Student: The target is the HTH-type transcriptional regulator Lrs14 from Sulfuracidifex, possibly just one domain of it: MNSQIEILDTARESIKCCYKISDTDFDCLVLLAKLGRPTSSEEMASVMNLSKTTVENSLKKLLDLDLIARQKSNDESRRIGRPKFIYTVSDELLNKIKEDLNRCAETIKNSISASS

The starting binder is a nanobody, numbered sequentially along its chain: QVQLVESGGGLVQAGGSLRLSCAASGYIDDNTNFGWFRQAPGKEREGVAAMRDEVDFTLYADSVKGRFTISRDKGKNTVYLQMDSLKPEDTATYYCAANSLGRGGTVDTQWGQGTQVTVSS

Co-folded model of the target and the binder:
Amino acid sequence: MNSQIEILDTARESIKCCYKISDTDFDCLVLLAKLGRPTSSEEMASVMNLSKTTVENSLKKLLDLDLIARQKSNDESRRIGRPKFIYTVSDELLNKIKEDLNRCAETIKNSISASS
Amino acid sequence: QVQLVESGGGLVQAGGSLRLSCAASGYIDDNTNFGWFRQAPGKEREGVAAMRDEVDFTLYADSVKGRFTISRDKGKNTVYLQMDSLKPEDTATYYCAANSLGRGGTVDTQWGQGTQVTVSS
């Protein structure tokens, strides 16, 4: 029912630590997951009471980590001005996070074992 | 078009509590986002709390996390800010805001008149 959101919230600190992202970056991920549809940075900024620039900086970090995806949103009739981007959480987000957290944990474990 | 009226401000001793109310009237839909902002003299207006009720999303400024709670009563069209453990640095004019997407994807923000909160030591 709400298992994706519950898992994200439970793993907040581990996710932030392994990806080296801020609370703001994480909150952007949670909001996109809760909205559950393609969403613009302007709508996200509106919901979060943050500047568009702040939200876009967080979205770029999440894109670089492959935690979200973006597409160009064309005007329904034709393109006018600069293209607008819409964002979604990545397909199989939880599987991606599990794999990344496992790599993070193995890196730490190997470092400790090598230095014993 | 939304109209917002804040109330509940006042003078309170440090450590005390206060509940702000924001009565909303006019056109409101499920895509309207509510929030509280504050502005102290000589400082820029800053966001304090935000909510998008239909997806159960709330967000707080770091300086107020754990002390302030935003909520909404849809039956009364009223948004609240419960402020606990108040500190002198919380002294400011508090504004209720309603955000909606405007034409062309811009955010249209409607503001209340503000209510003064003064926290004395």
């Amino acid at each position: 029912m709400n298992s994706q959101i519950e898992i994200l919230d439970t793993a907040r600190e581990s996710i932030k630590c392994c990806y080296k992202i801020s609370d703001t970056d994480f909150d952007c991920l949670v909001l996109l997951a809760k909205l559950g549809r393609p969403t613009s940075s302007e709508e996200m900024a509106s919901v979060m009471n943050l500047s568009k620039t702040t939200v876009e900086n967080s979205l770029k970090k999440l894109l670089d980590l492959d935690l979200i995806a973006r597409q160009k949103s064309n005007d329904e009739s034709r393109r006018i001005g600069r293209p607008k981007f819409i964002y979604t959480v990545s397909d199989e987000l939880l599987n991606k996070i599990k794999e990344d957290l496992n790599r993070c944990a193995e890196t730490i474990k190997n470092s400790i074992s090598a230095s014993s | 078009q939304v109209q917002l009226v804040e109330s509940g401000g006042g003078l309170v001793q440090a450590g005390g509590s206060l509940r702000l109310s924001c009565a909303a009237s006019g056109y409101i839909d499920d895509n309207t986002n509510f929030g509280w902002f504050r502005q102290a003299p000589g400082k820029e207006r800053e966001g304090v709390a935000a909510m998008r009720d239909e997806v159960d999303f709330t967000l707080y400024a770091d300086s107020v996390k754990g002390r302030f709670t935003i909520s909404r009563d849809k039956g009364k069209n009223t948004v609240y800010l419960q402020m606990d453990s108040l500190k002198p640095e919380d002294t400011a004019t508090y504004y209720c805001a309603a955000n909606s997407l405007g034409r062309g994807g811009t955010v249209d923000t409607q503001w209340g008149q503000g209510t003064q909160v003064t926290v004395s030591s």

Where do they meet?

Tutor: Mainly on the target's helical stretches from D23 to L35 and E42 to M48, with nearby loop residues such as N49 and the strand residue K84. The nanobody uses all three CDRs and some framework. Every structure and binding effect here is a model's prediction, at best a reasonable guess, and none is measured.

Student: Does A50Y, in CDR2, make the binder less effective?

Tutor: Yes, it is predicted to be far less effective. A50 rests against the target's M48 and N49, and with tyrosine no reliable complex emerges. A space that suits a methyl group probably cannot hold a ring.

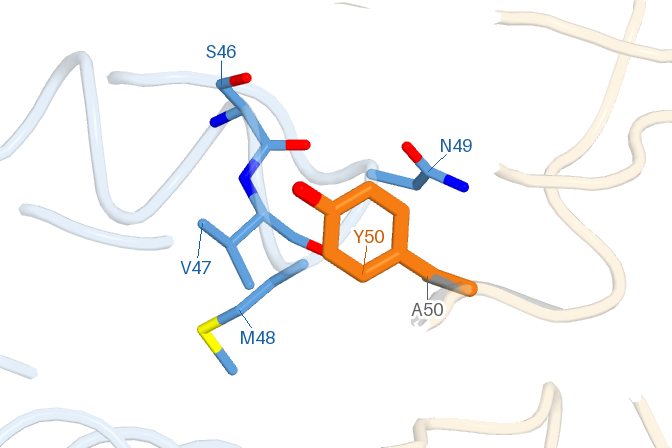
A50Y laid onto the earlier pose near target S46 to N49, with the old side chain gray, the new one orange and target residues blue. Here and below, any dashes link polar atoms that lie close in one sampled model; the text follows the consensus of the predictions, so the two can differ.

Student: Would a variant with R52Y and V55G, both in CDR2, bind more weakly or more strongly?

Tutor: Much more weakly, by prediction. R52 forms a salt bridge with the target's E43 and touches V47, while sitting near the like-charged R37. V55 lies against target K34 and L35. The variant gives up both a charge and a hydrophobic side chain and has no dependable pose, but either change could be responsible.

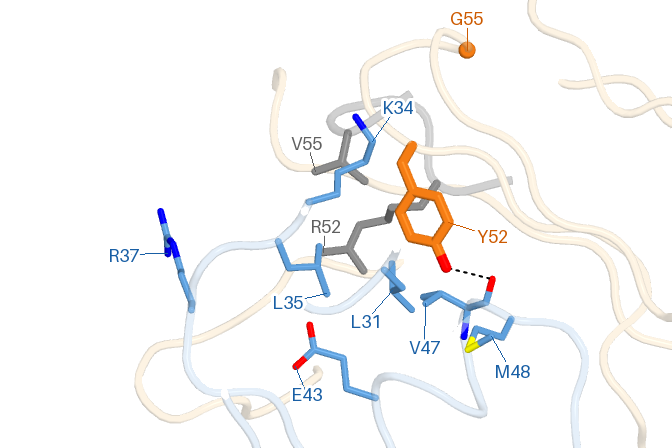
R52Y and V55G near target K34, L35, R37, E43 and V47.

Student: What do you predict for complex formation with R52L plus N99F?

Tutor: It is predicted to be strongly disfavoured. N99, in CDR3, hydrogen-bonds to the target's N49 and the backbone of S46. Phenylalanine cannot make those bonds, nor can leucine replace R52's salt bridge. The binder's placement becomes uncertain, and the two effects cannot be separated.

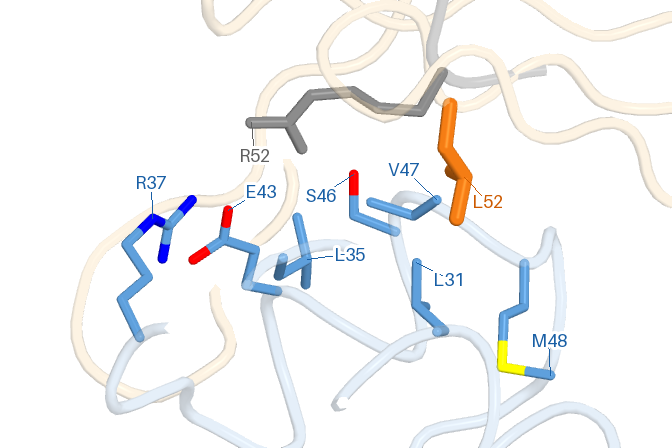
R52L laid onto the earlier pose near target R37, E43 and V47.

Student: Evaluate L59F in CDR2 with G105Y in CDR3: better, worse or equivalent?

Tutor: A better predicted binder, and both substitutions carry forward. L59 touches the target's D27 and M48, whereas F59 meets M48 and L50. G105 only grazes E42 and K84, while Y105 lies against S40, S73 and I86 and makes a backbone hydrogen bond with S40. The binder's V107 also gains contact with E42 and E43, though N99 loses its bond to N49. Broader packing may explain the gain, but neither substitution can claim it alone.

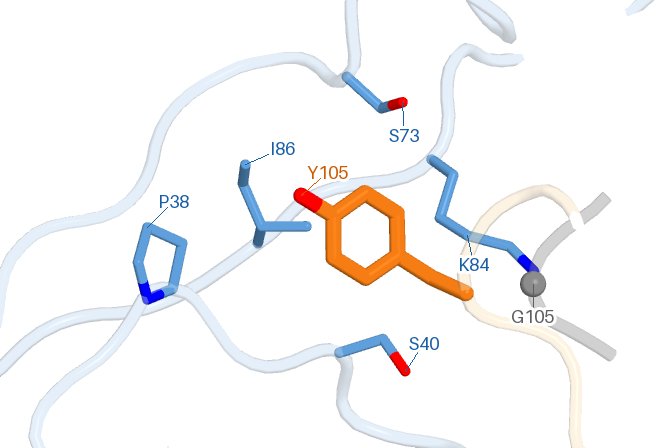
G105Y, with the old binder laid onto the new pose, near target S40, S73, K84 and I86.

Student: Would you expect V55W to bind less well than the best design so far?

Tutor: Yes, much weaker binding is expected. Valine sits against the target's K34 and L35, and tryptophan leaves no convincing pose. Its double ring is probably too bulky for that spot.

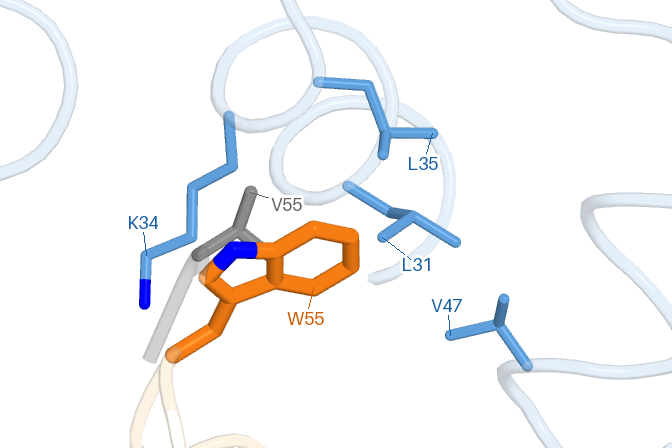
V55W near target L31, K34, L35 and V47.

Student: Do N33R in CDR1 and T106V in CDR3 improve recognition?

Tutor: No, predicted recognition worsens sharply. N33 contacts the target's V47, while T106 only brushes E42 and K84. The variant has no settled binding mode. A long, charged arginine may fit poorly beside V47, but T106V could contribute too.

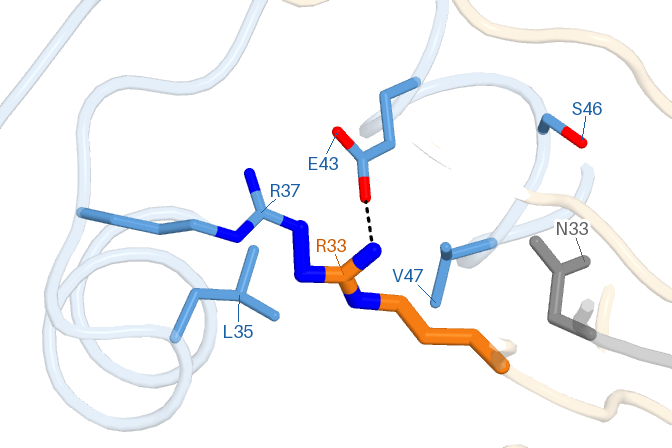
N33R near target R37, E43, S46 and V47.

Student: Does N33R together with F57Y, in CDR2, make the binder less effective?

Tutor: Yes, far less effective in the prediction. F57 sits on a hydrophobic patch formed by the target's L31, V47 and M48, and N33 touches V47 too. Both substitutions add bulk and polar atoms around this patch, which may be why no trustworthy pose remains.

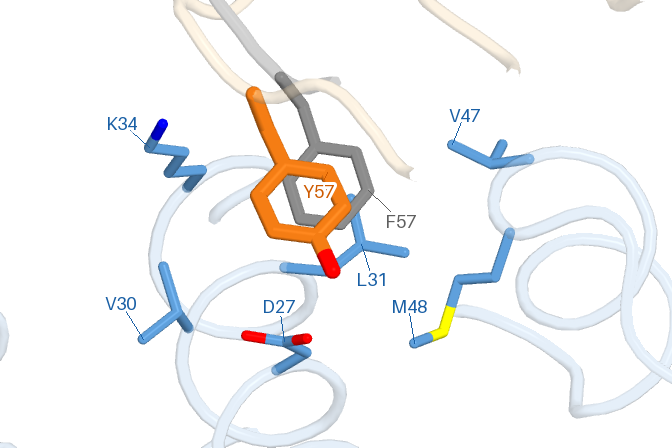
F57Y laid onto the earlier pose near target L31, V47 and M48.

Student: Would F57Y alone bind more weakly or more strongly than the best design so far?

Tutor: More weakly, the model suggests, and again without a reliable pose. Tyrosine adds only a hydroxyl, but burying one among the target's L31, V47 and M48 could be costly. The drop is smaller than for the pair, which suggests that N33R does harm of its own.

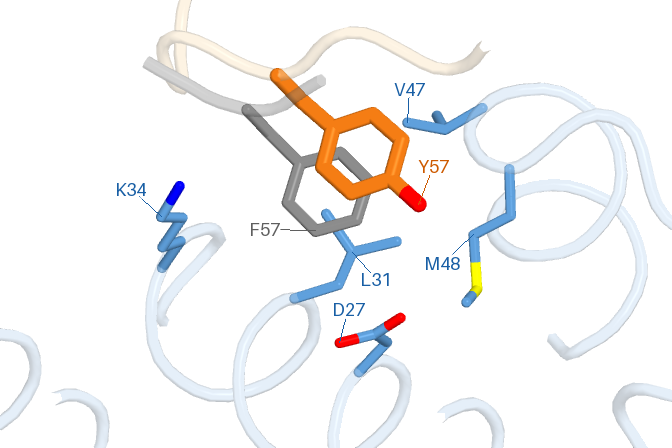
F57Y near target D27, L31, K34, V47 and M48.

Student: How should V55M affect complex formation?

Tutor: It is predicted to be strongly disfavoured. Valine's contacts with the target's K34 and L35 give way to an uncertain pose. Methionine is hydrophobic too, but longer and unbranched, so shape seems to matter here.

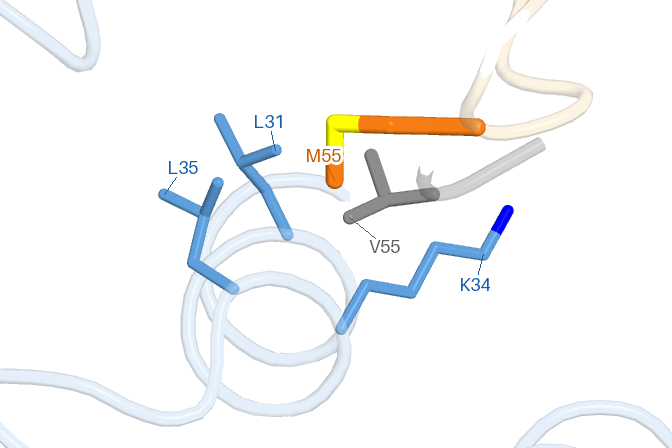
V55M near target L31, K34 and L35.

Student: Is D56N, in CDR2, better, worse or equivalent?

Tutor: Worse, as modelled. Aspartate and asparagine both make a backbone hydrogen bond with the target's K34, so the contacts do not explain it. Perhaps the negative charge helps near that lysine.

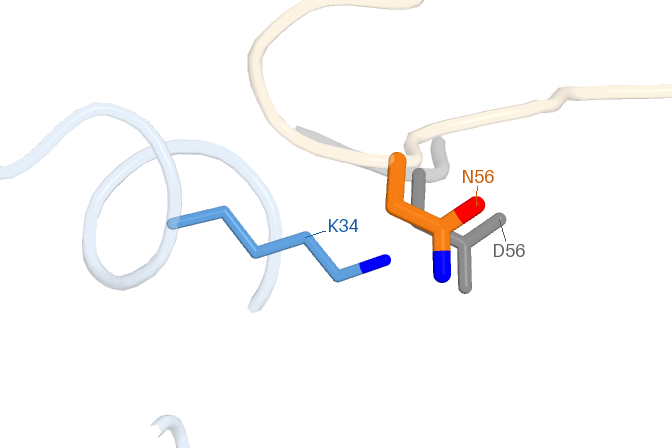
D56N beside target K34.

Student: Would you anticipate poorer binding from F59N?

Tutor: No, comparable binding is anticipated, and F59 stays. The ring touches the target's M48 and L50. Asparagine loses L50 but keeps M48 and hydrogen-bonds to its backbone, so a polar bond apparently compensates for the lost packing.

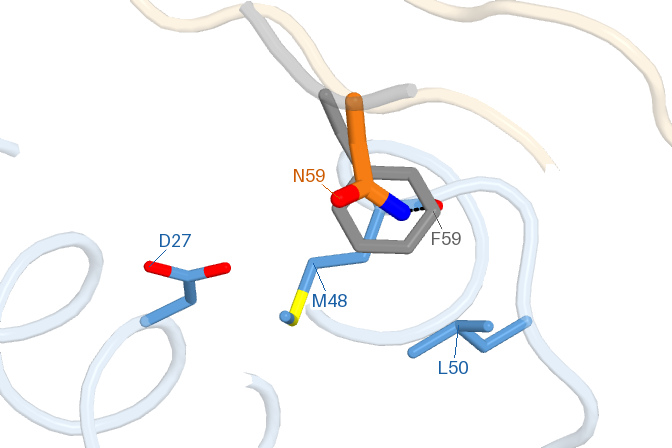
F59N near target D27, M48 and L50.

Student: Do N31I in CDR1 and T106I in CDR3 improve recognition?

Tutor: No, recognition is predicted to be much worse, with no credible pose. N31 hardly reaches the target's R37, and T106 hardly reaches E42 and K84, so these contacts explain little. Isoleucine may suit such charged surroundings poorly or disturb a loop, and either position could be at fault.

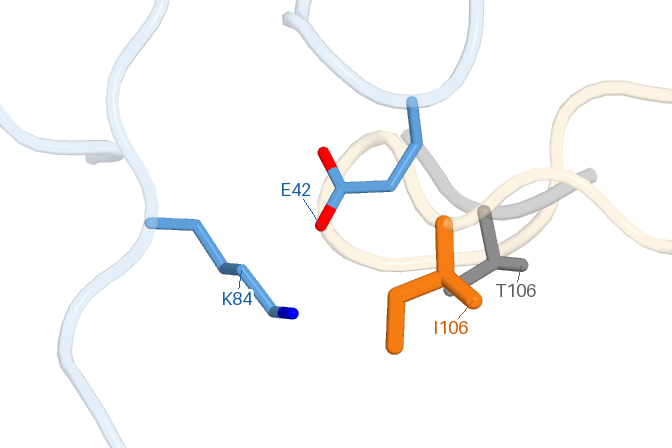
T106I near target E42 and K84.

Student: Does V55I make the binder less effective?

Tutor: No, it is predicted to be more effective and joins the best design so far. Isoleucine keeps valine's contacts with the target's K34 and L35. Unlike methionine or tryptophan, it preserves branching next to the backbone, and its extra carbon may fill the space better. Elsewhere, the binder's F59 reaches D27, its K65 nears the like-charged R12, and Y105 loses its bond to S40 and its contacts with S73 and I86.

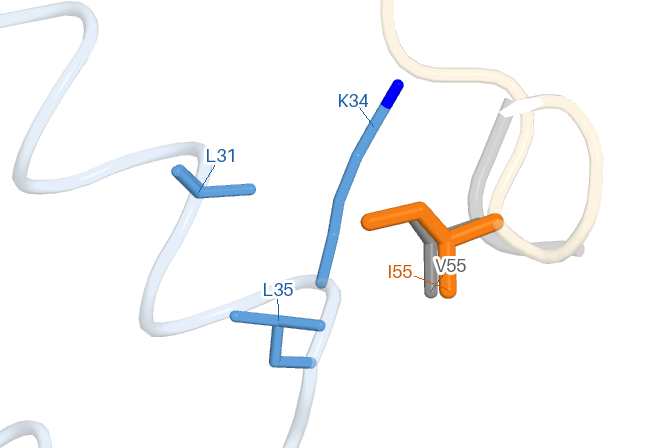
V55I near target L31, K34 and L35.

Student: Would A50P bind more weakly or more strongly?

Tutor: Far more weakly, by prediction. Alanine's fit against the target's M48 and N49 gives way to no clear pose. Proline is much smaller than tyrosine, but it restricts the backbone and lacks an amide hydrogen, so it may distort this closely fitted spot.

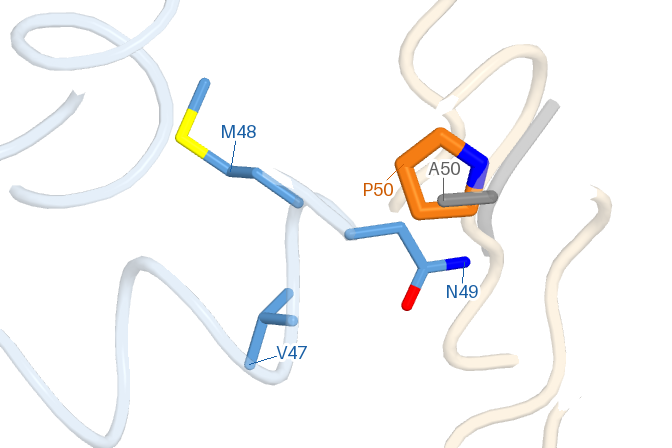
A50P near target V47, M48 and N49.

Student: What is predicted for complex formation with R52L alone?

Tutor: It is strongly disfavoured in the model, although a pose persists. Leucine keeps the contact with the target's V47 and removes the like charge beside R37, but loses the E43 salt bridge. The binder's N33 also loses a hydrogen bond to S46. New contacts from G102 to E43 and from Y105 to S40 and I86 do not compensate. Arginine's long, polar side chain seems to suit this position better.

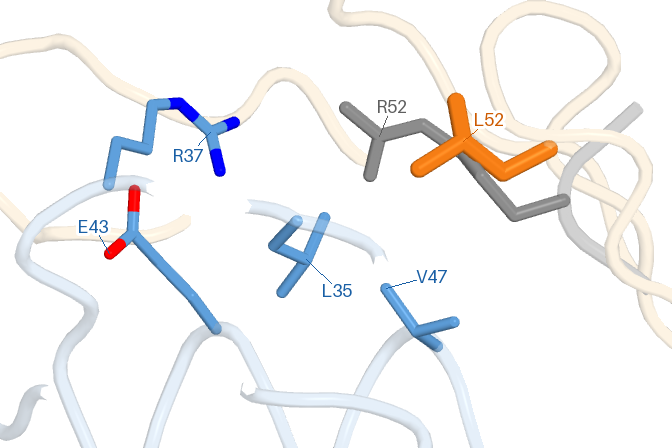
R52L near target L35, R37, E43 and V47.

Student: Evaluate N33M: better, worse or equivalent?

Tutor: A far worse predicted binder, without a dependable pose. In the best design so far, N33 hydrogen-bonds to the target's S46 and touches V47. Methionine, like arginine, is longer than asparagine, so this position probably needs something short and polar.

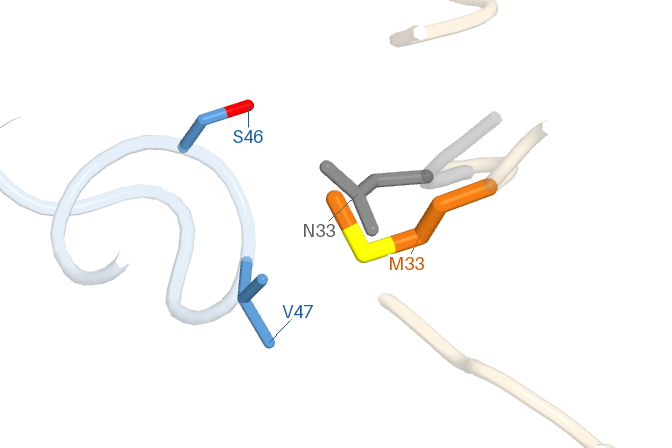
N33M near target S46 and V47.

Student: Would you expect T109Y, in CDR3, to bind less well?

Tutor: No, better binding is expected, and Y109 is kept. Threonine has no consistent contact with the target, whereas tyrosine hydrogen-bonds to N49, probably thanks to its longer reach. The gain comes even though the binder's N33 loses its bond to S46 and R52 loses its salt bridge with E43.

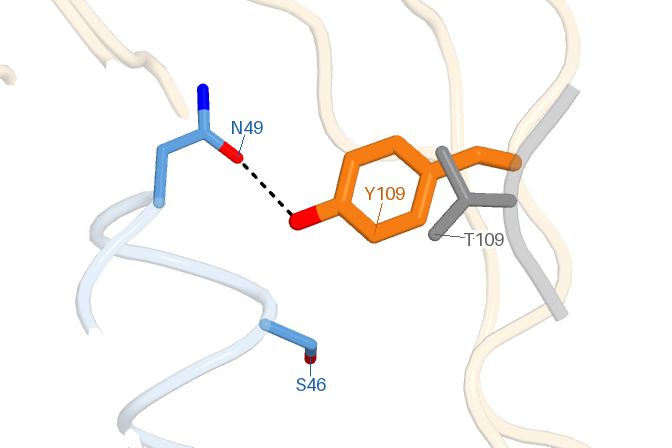
T109Y near target S46 and N49.

Student: Does Y105N improve recognition?

Tutor: No, predicted recognition is about the same, so Y105 remains. Tyrosine now lies against the target's K84, while asparagine meets E42 instead. The N33 bond to S46 and the R52 salt bridge return, and the binder's K65 stops packing against D23. These changes appear to balance, so a ring is not essential here.

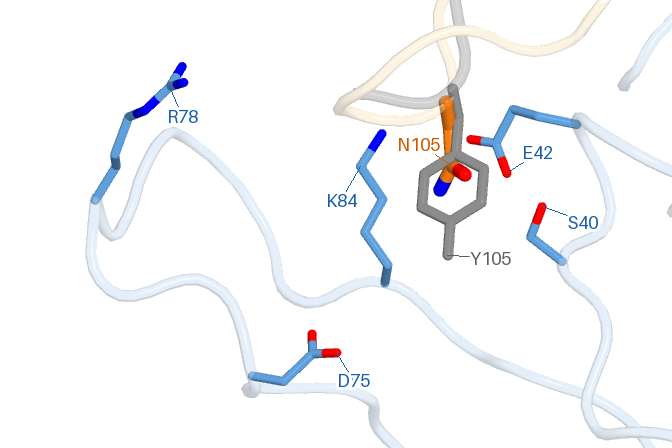
Y105N near target S40, E42, D75, R78 and K84.

Student: Does R52V make the binder less effective?

Tutor: Yes, it is predicted to be far less effective, with no reliable pose. In the best design so far, R52's only notable relation to the target is its closeness to the like-charged R37, so the contacts do not explain this. The E43 salt bridge cannot be arginine's whole contribution. It may also support the shape of CDR2.

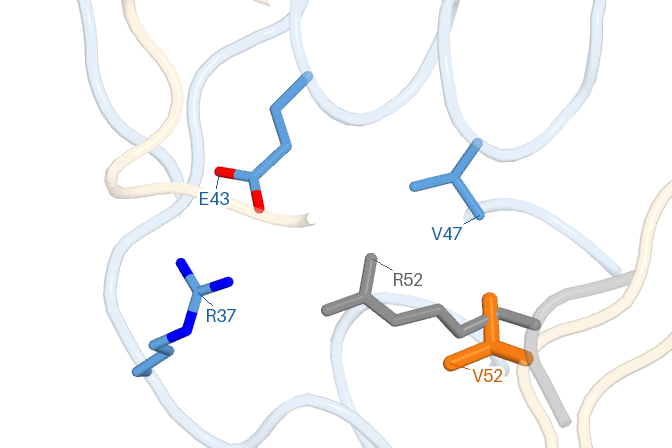
R52V near target R37, E43 and V47.

Student: Which design is best overall?

Tutor: The one carrying V55I, L59F, G105Y and T109Y. It has a confidently modelled interface and is predicted to bind far better than the start: QVQLVESGGGLVQAGGSLRLSCAASGYIDDNTNFGWFRQAPGKEREGVAAMRDEIDFTFYADSVKGRFTISRDKGKNTVYLQMDSLKPEDTATYYCAANSLGRGYTVDYQWGQGTQVTVSS

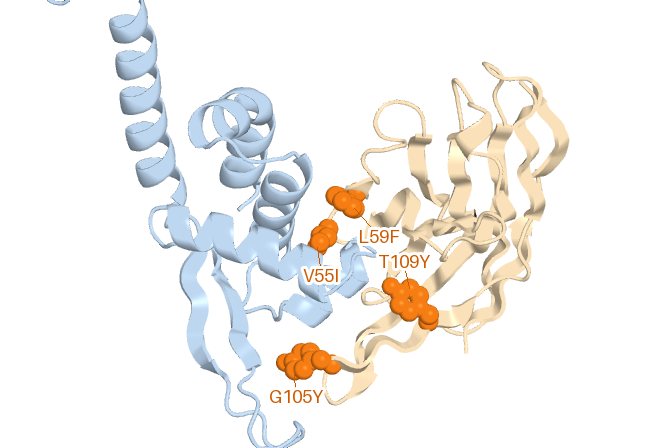
The final complex, with the target pale blue, the binder pale orange and the side chains changed from the start as orange spheres.

Student: What does this target want from a binder?

Tutor: The predictions favour a closely fitted hydrophobic centre in CDR2: F57 on the target's L31, V47 and M48, compact, branched I55 against K34 and L35, and small A50 against M48 and N49. Around it they favour polar residues, with short N33 beside V47, acidic D56 near K34, and Y109 reaching N49. N99 also bonds to the backbone of S46, though it is never varied alone. Arginine is preferred at 52, even when its salt bridge is absent. Binder positions 59 and 105 are more forgiving, each accepting an aromatic ring or asparagine.

They argue against tyrosine or proline at 50, tryptophan or methionine at 55, a hydroxyl at 57, asparagine at 56, longer side chains at 33, and aliphatic replacements for R52. The modelled gains come from fine adjustment at the centre and added contacts around its edge.